# Side-chain edits to a minibinder against Mini-ribonuclease 3

The target is Mini-ribonuclease 3, an RNA-cleaving enzyme of the RNase III family. The site is a largely helical surface with adjoining loops, offering both nonpolar and charged side chains.

Target sequence, possibly a single domain: MDNQQDNHIKLLNPLTLAYMGDAVLDQYVRTYIVLKLKSKPNKLHQMSKKYVSAKSQAQTLEYLMEQEWFTDEEMDILKRGRNAKSHTKAKNTDVQTYRKSSAIEAVIGFLYLEKREERLEALLNKIITIVNER

Starting binder, a 90-residue helical minibinder: MKEVIRLMSMVEAEMFDTFKALKKLRNKAYDEGSEDLLRKYEEYSRDLFIDLVEYSYIAFNLNGDAERFLRKLLAKLKYLEKKMNEAIAQ

Here is the predicted structure of the unmutated complex.
């Protein structure tokens, strides 16, 4: 397949990127739980939620932005994702949390689709570290 | 053109609501350990992905049929969100 679609990826709708990023993060977290934590099956869903819940993702995004961790390119993706349209007014706390969750997922999806494997793994490991130290 | 812009805004807002509903469905399936809800989550997740890709194509290739395609896509997203909410409610 021709790779000339790389410039197209950053122009995808932020929610399309976030959909991909959500799947990538969920799969990475499941791998981490199975291989590193050796948790019993009845705790897997509870443990997964502390990494992939919208609230956890929003807190992680806020921390990483304060640390200026993202590149300029990634910041552009985040800004588009945080401006996602909603039927509900922006003051709604639930909407704000899901916008932030979708924004960090859009960066994950962008890095995944662009095949930025080293940067993607750095972000995913950073997310796990931040949640573990919370 | 004014109507197309309005429809794009409505579709994007519906995409957000549907994605949020999908995450709530997954949370419920995880909380209950329900294989039936996990199966619905996987089915509806694939349906949402197809709709998101379709929107990206329409938005990238705007033409004279865009209004018709956006109205159809909006209806598809609303139906999908309804199914997700019904599964969440049971």

All structures and binding outcomes here come from computation, with no experimental measurement behind them.

Initially, the binder's helix 1 runs from the target loop at K85–H87, past target Y98, to target H45 and K49. Its helix 2 lies along the target stretch from H8 to M20. Each round edits the parent sequence, meaning the best design so far, and is judged against it. Edits always refer to binder positions.

## The faces of binder helices 1 and 2

Round 1 makes F16M+Y30F in helix 1, and the predicted effect is negative. Binder F16 packs against target L15, S86, V95, Y98 and R99, whereas methionine keeps only L15, suggesting that a broad ring fills this space better. Without its hydroxyl, binder F30 still meets target H45 but loses the hydrogen bonds to target D26 and R30. Either edit could be responsible, and the parent sequence stays.

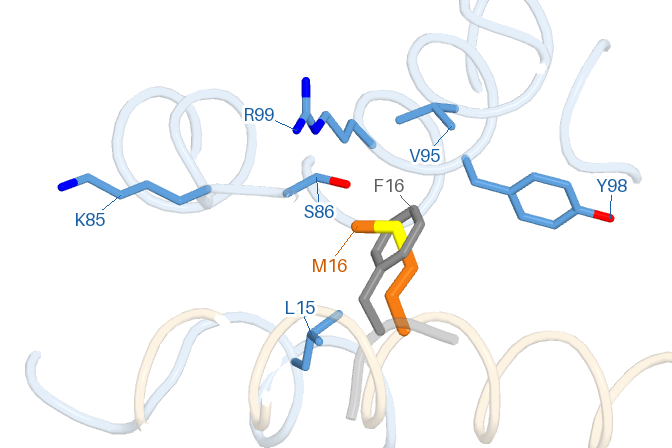
F16M beside target L15, S86, V95, Y98 and R99, with the old side chain in gray, the new one in orange and target residues in blue. Each close-up shows one of several predicted models, with close polar atoms joined by dashes; the text counts only contacts that most of the models share.

Round 2, L48I in helix 2, has a negative predicted effect. Leucine only grazes target Y19, while isoleucine packs against it, so the contacts do not explain the decline. The edit is dropped.

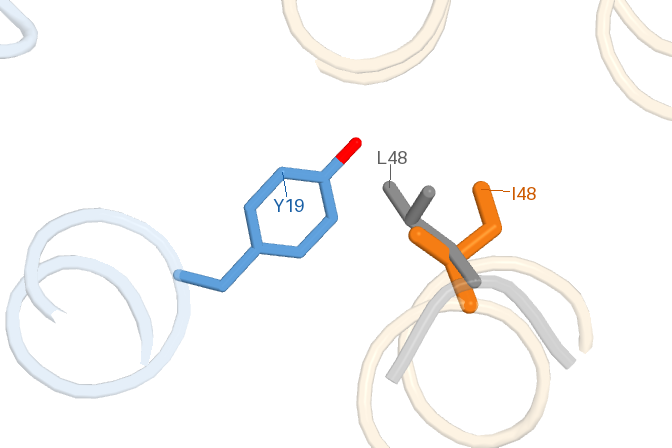
L48I beside target Y19.

Round 3 brings A59R to helix 2, with a positive predicted effect. Alanine has no lasting target contact, but the long arginine side chain can donate a hydrogen bond and reaches the backbone of target L11. Binder F60 also gains packing on L11, and binder D17 a hydrogen bond to target S86, so the benefit may be partly indirect. A59R enters the parent sequence.

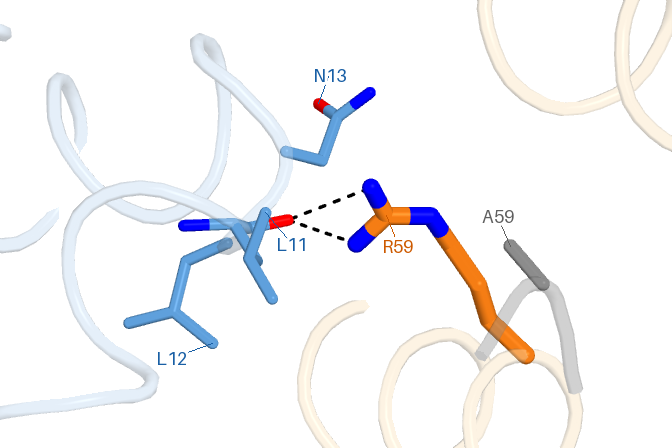
A59R near target L11, L12 and N13.

## The middle of binder helix 1

Round 4 tests M15Q, and the predicted effect is strongly negative. Methionine's packing against target N13 gives way to a hydrogen bond, while binder F19 loses target L15 and D22, and binder Y55 loses N13. A flexible nonpolar side chain seems to support the surrounding packing better than an amide does. The parent sequence is retained.

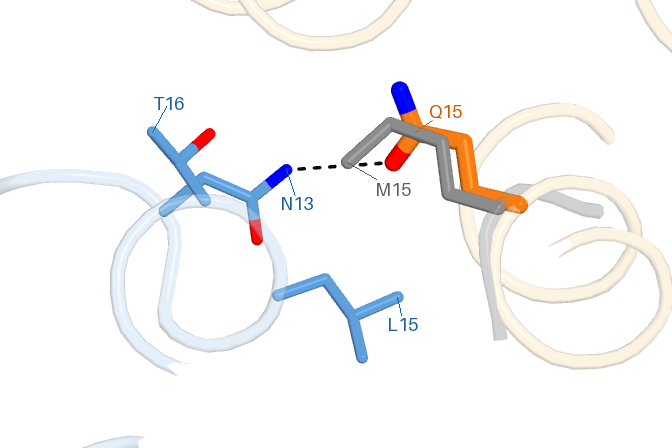
M15Q near target N13, L15 and T16.

In round 5, M15Q+Y30F gives a large negative predicted effect. Binder Q15 again hydrogen-bonds to target N13, and binder F19 loses the same partners. Binder position 30 keeps target H45 but loses a backbone hydrogen bond with target Q46. M15Q is already costly alone, so the share due to Y30F is unclear. Neither is kept.

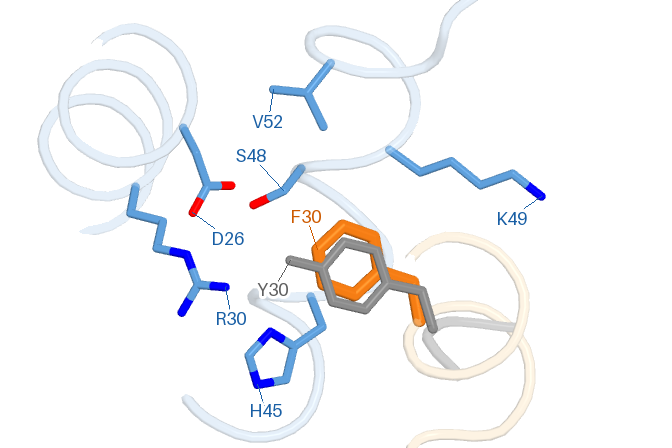
Y30F near target D26, R30, H45, S48 and K49.

For round 6, E12Q+Y41N, the predicted effect is negative. Binder E12, now hydrogen-bonded to target N13, becomes a neutral glutamine resting on target K85. In helix 2, binder Y41 brushes target D22, while the smaller asparagine has no steady partner. Packing also shifts around binder M15 and F19. The two edits cannot be separated, and both are discarded.

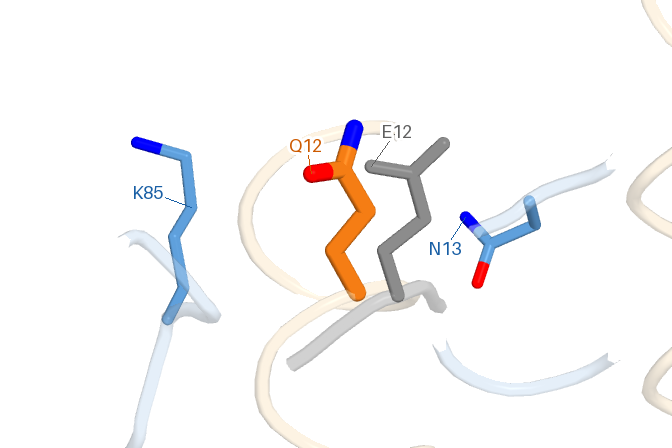
E12Q with target N13 and K85.

Round 7 introduces F19L, whose predicted effect is strongly negative. Binder F19 lies against target L15, A18, Y19 and D22. With leucine, the complex cannot be modelled with confidence, so its contacts are unknown. The larger, flat ring is probably needed to cover this patch, and it stays.

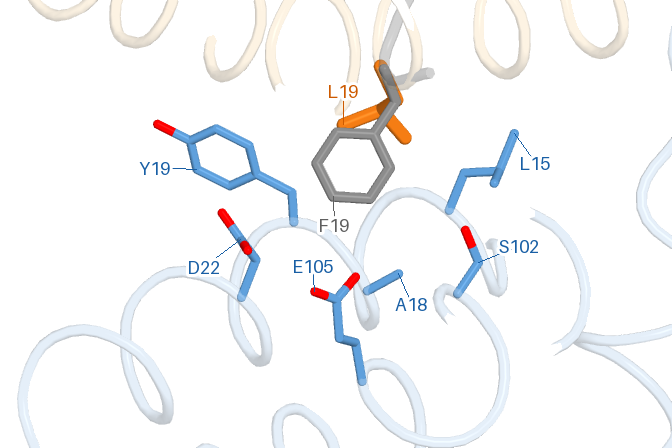
F19L near target L15, A18, Y19 and D22.

Round 8 makes D17M, and the predicted effect is negative by a wide margin. Binder D17 packs against the target loop and hydrogen-bonds to S86 and the backbone of H87. Methionine merely skims target T88, and the distant binder F60 loses target L11 and L12. A short carboxylate likely holds the loop in a way that a nonpolar chain cannot. The parent sequence is unchanged.

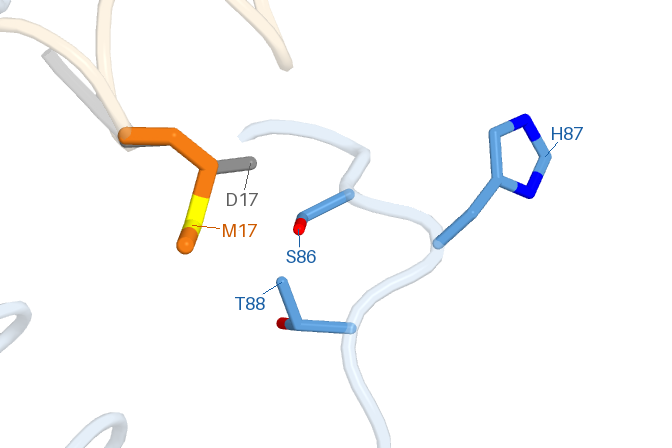
D17M beside target S86, H87 and T88.

With K20R+D65N in round 9, the predicted effect is positive. Arginine preserves the lysine's salt bridge to target D94 and packing on target Y98, and its broader guanidinium group adds a hydrogen bond to target T88. Binder position 65, in helix 3, has no stable target contact in either form. The new bond is a plausible cause, though neither edit is tested alone. Both join the parent sequence.

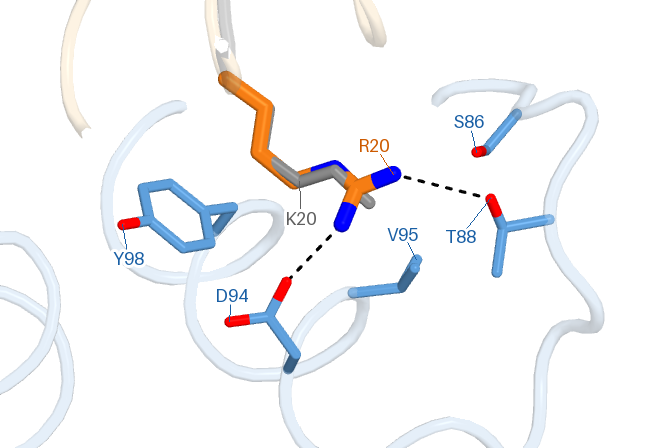
K20R near target T88, D94 and Y98.

## The target helices bearing K49 and Y19

Round 10 pairs D31E+R46M, for a negative predicted effect. At the end of helix 1, the longer glutamate retains the salt bridge to target K49 and adds packing against it. Binder position 46, in helix 2, makes only glancing contact with target Y19 before and after. These contacts offer no clear explanation, and the pair is set aside.

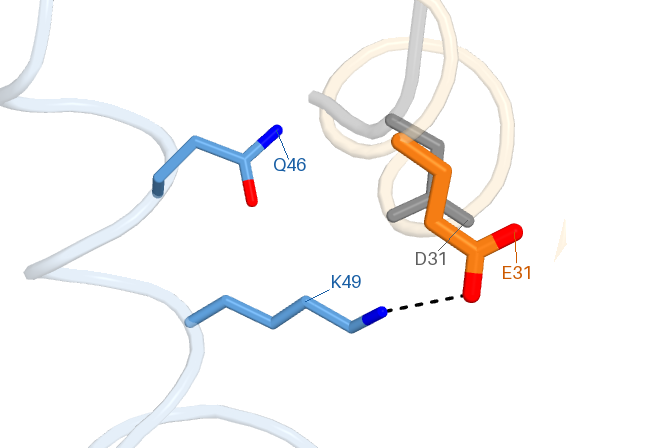
D31E beside target Q46 and K49.

Round 11 applies Y30F alone, and its predicted effect is negative. In this parent sequence, binder Y30 packs against target H45, S48 and K49, while phenylalanine keeps only H45. The hydroxyl's partners vary between models, but it appears to help seat the ring on this polar surface. Tyrosine remains.

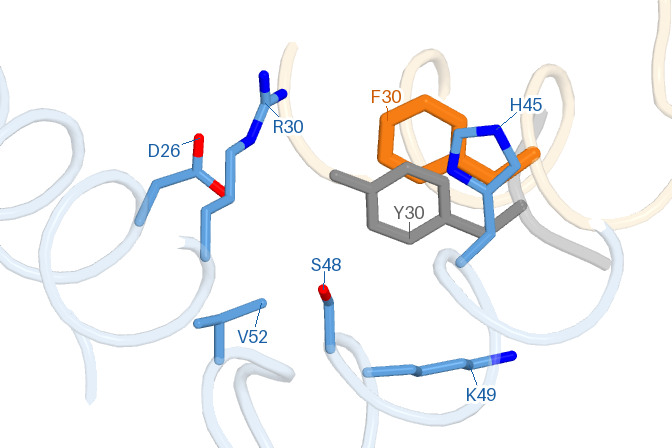
Y30F near target H45, S48 and K49.

In round 12, the predicted effect of L52A in helix 2 is strongly negative. Leucine packs on target Y19, whereas alanine leaves that ring and sits against target T16, with a backbone hydrogen bond. Binder F19 also loses target L15. The new contacts apparently cannot replace leucine's nonpolar bulk, and the edit is not adopted.

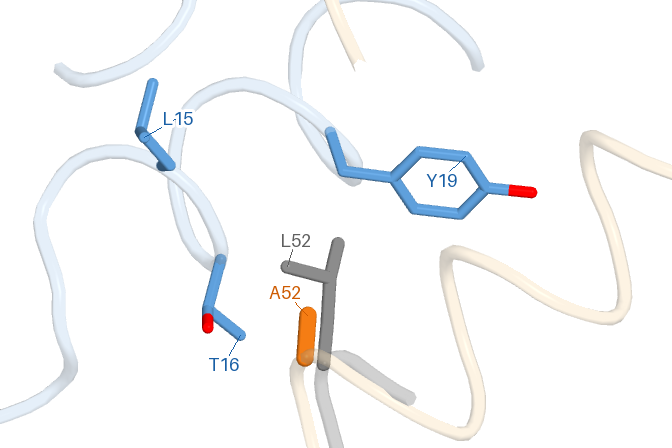
L52A near target L15, T16 and Y19.

Round 13 combines A13Y+F19L in helix 1, and the predicted effect is large and negative. Tyrosine touches target K85, S86 and H87 just as alanine does, but binder D17 loses its hydrogen bonds to that loop, possibly through crowding. Binder L19 keeps target L15 while losing A18, Y19 and D22. Given round 7, F19L could account for the decline, leaving the role of A13Y uncertain. Neither is carried forward.

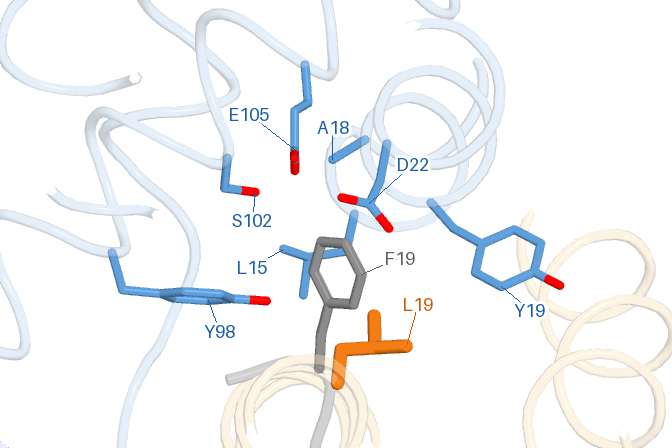
F19L beside target L15, A18, Y19 and D22.

## The target loops around N13 and H87

Round 14 makes E14F+S56D, with a positive predicted effect. In helix 1, phenylalanine gives up glutamate's hydrogen bond to target H87 but still packs against it, and binder E81 in helix 3 gains a hydrogen bond to that histidine. In helix 2, serine has only slight contact with target L12 and T16. Aspartate packs on target L12 and N13 and hydrogen-bonds to T16 and to both the side chain and backbone of N13. A carboxylate suits such clustered donors, although the gain cannot be assigned to one edit. Both enter the parent sequence.

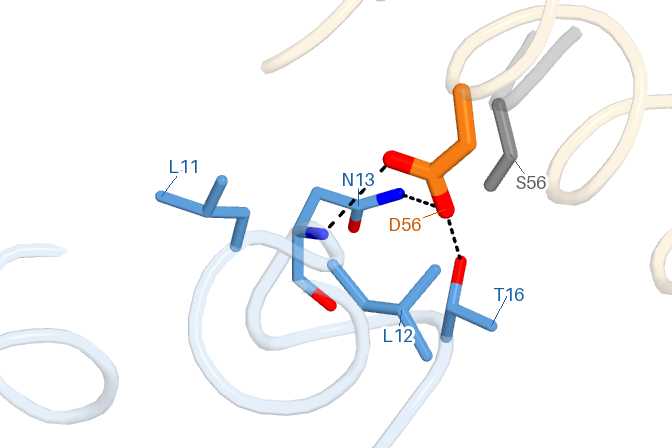
S56D near target L12, N13 and T16.

Round 15 is the reversal R59A, and the predicted effect is essentially neutral. The hydrogen bond to the backbone of target L11 disappears with no replacement. Arginine's benefit in round 3 thus seems to depend on context, perhaps because binder D56 now secures the same region. The parent sequence keeps R59.

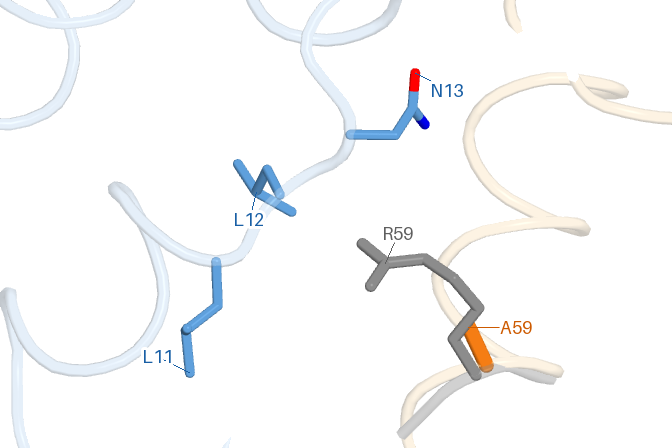
R59A beside target L11, L12 and N13.

Round 16 tests M15Y+F60I, and a strongly negative effect is predicted. Binder M15 now packs on target L15, which tyrosine scarcely reaches. In helix 2, binder F60 covers target H8, L11 and L12, while isoleucine holds none of them. Binder K23 also trades its hydrogen bond to target S101 for other partners. Poorer nonpolar fit at either edited position could be the cause, and both edits are dropped.

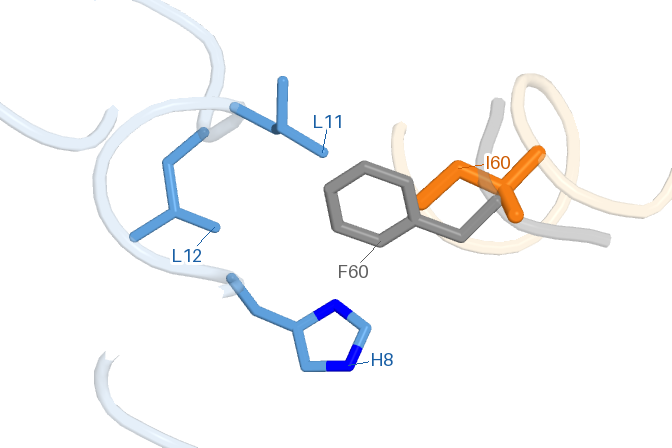
F60I near target H8, L11 and L12.

For F14N+K24Y in round 17, both in helix 1, the predicted effect is negative. Asparagine makes little contact with target H87, and binder E81 loses its hold on that residue. Tyrosine preserves the lysine's packing on target Y98 but replaces the salt bridge to target D94 with a hydrogen bond. Lost ring contact, lost charge pairing or both may matter. The parent sequence stands.

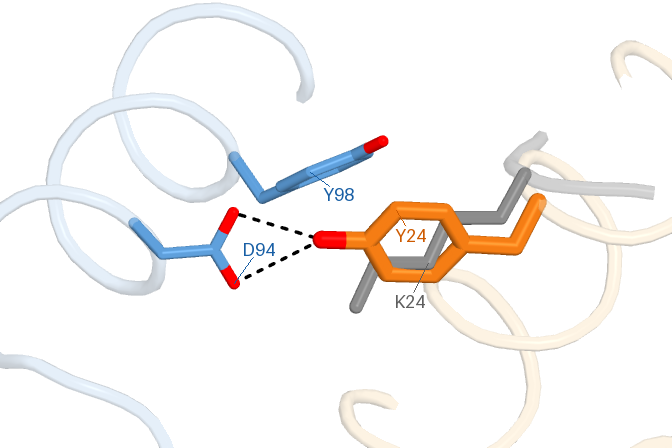
K24Y beside target D94 and Y98.

Round 18, F14M+L52I, yields a negative predicted effect. Methionine still packs on target H87, but the hydrogen bond from binder E81 is lost. Isoleucine keeps target Y19 while exchanging target L15 for T16. Binder D56 also loses a hydrogen bond to target N13, and binder F60 leaves target H8. Side-chain shape may matter as well as nonpolar character, though the edits are not separated. Neither is retained.

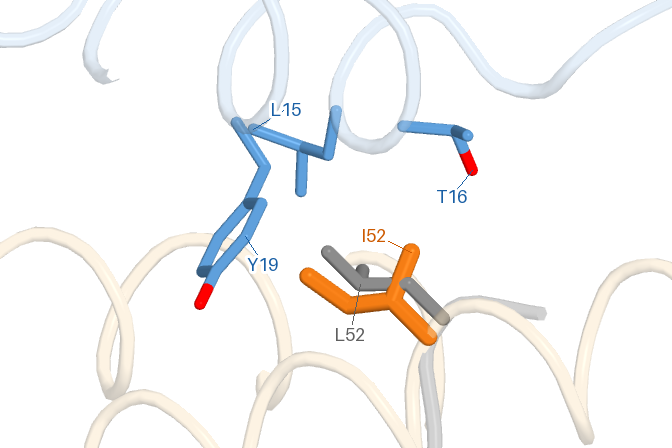
L52I near target L15, T16 and Y19.

## What the target asks of a binder

The best design is the one from round 14, carrying E14F+K20R+S56D+A59R+D65N. It is predicted to bind far better than the start, with a confidently modelled interface.

Final binder sequence: MKEVIRLMSMVEAFMFDTFRALKKLRNKAYDEGSEDLLRKYEEYSRDLFIDLVEYDYIRFNLNGNAERFLRKLLAKLKYLEKKMNEAIAQ

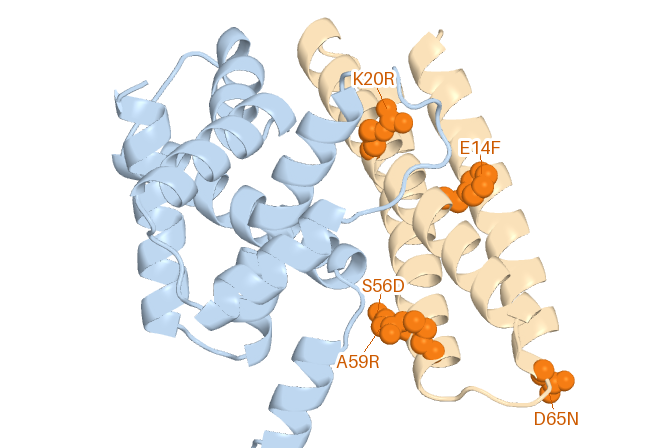
The final complex, with the target in pale blue, the binder in pale orange and side chains that differ from the start as orange spheres.

The predictions favor a nonpolar center, with binder F19 against target A18 and Y19, binder M15 on target L15, and binder L52 on target L15 and Y19. Single edits support each of these. Paired edits are also consistent with keeping rings at binder F16, F14 and F60, which face target Y98, H87 and L11 respectively.

Around this center, the predictions favor short carboxylates at the target's loops: binder D17 at target S86 and H87 and, on paired evidence, binder D56 at target N13 and T16. Positive side chains at binder positions 20 and 24 appear to suit target D94, and tyrosine is preferred at binder position 30, near target H45. Binder R59 is dispensable in the final design.

The predictions argue against shrinking binder positions 19 or 52, placing glutamine at 15 or isoleucine at 48, replacing the carboxylate at 17 with a nonpolar chain, or removing the hydroxyl at 30. An added contact is not favored in itself, particularly when the neighboring packing is lost in exchange.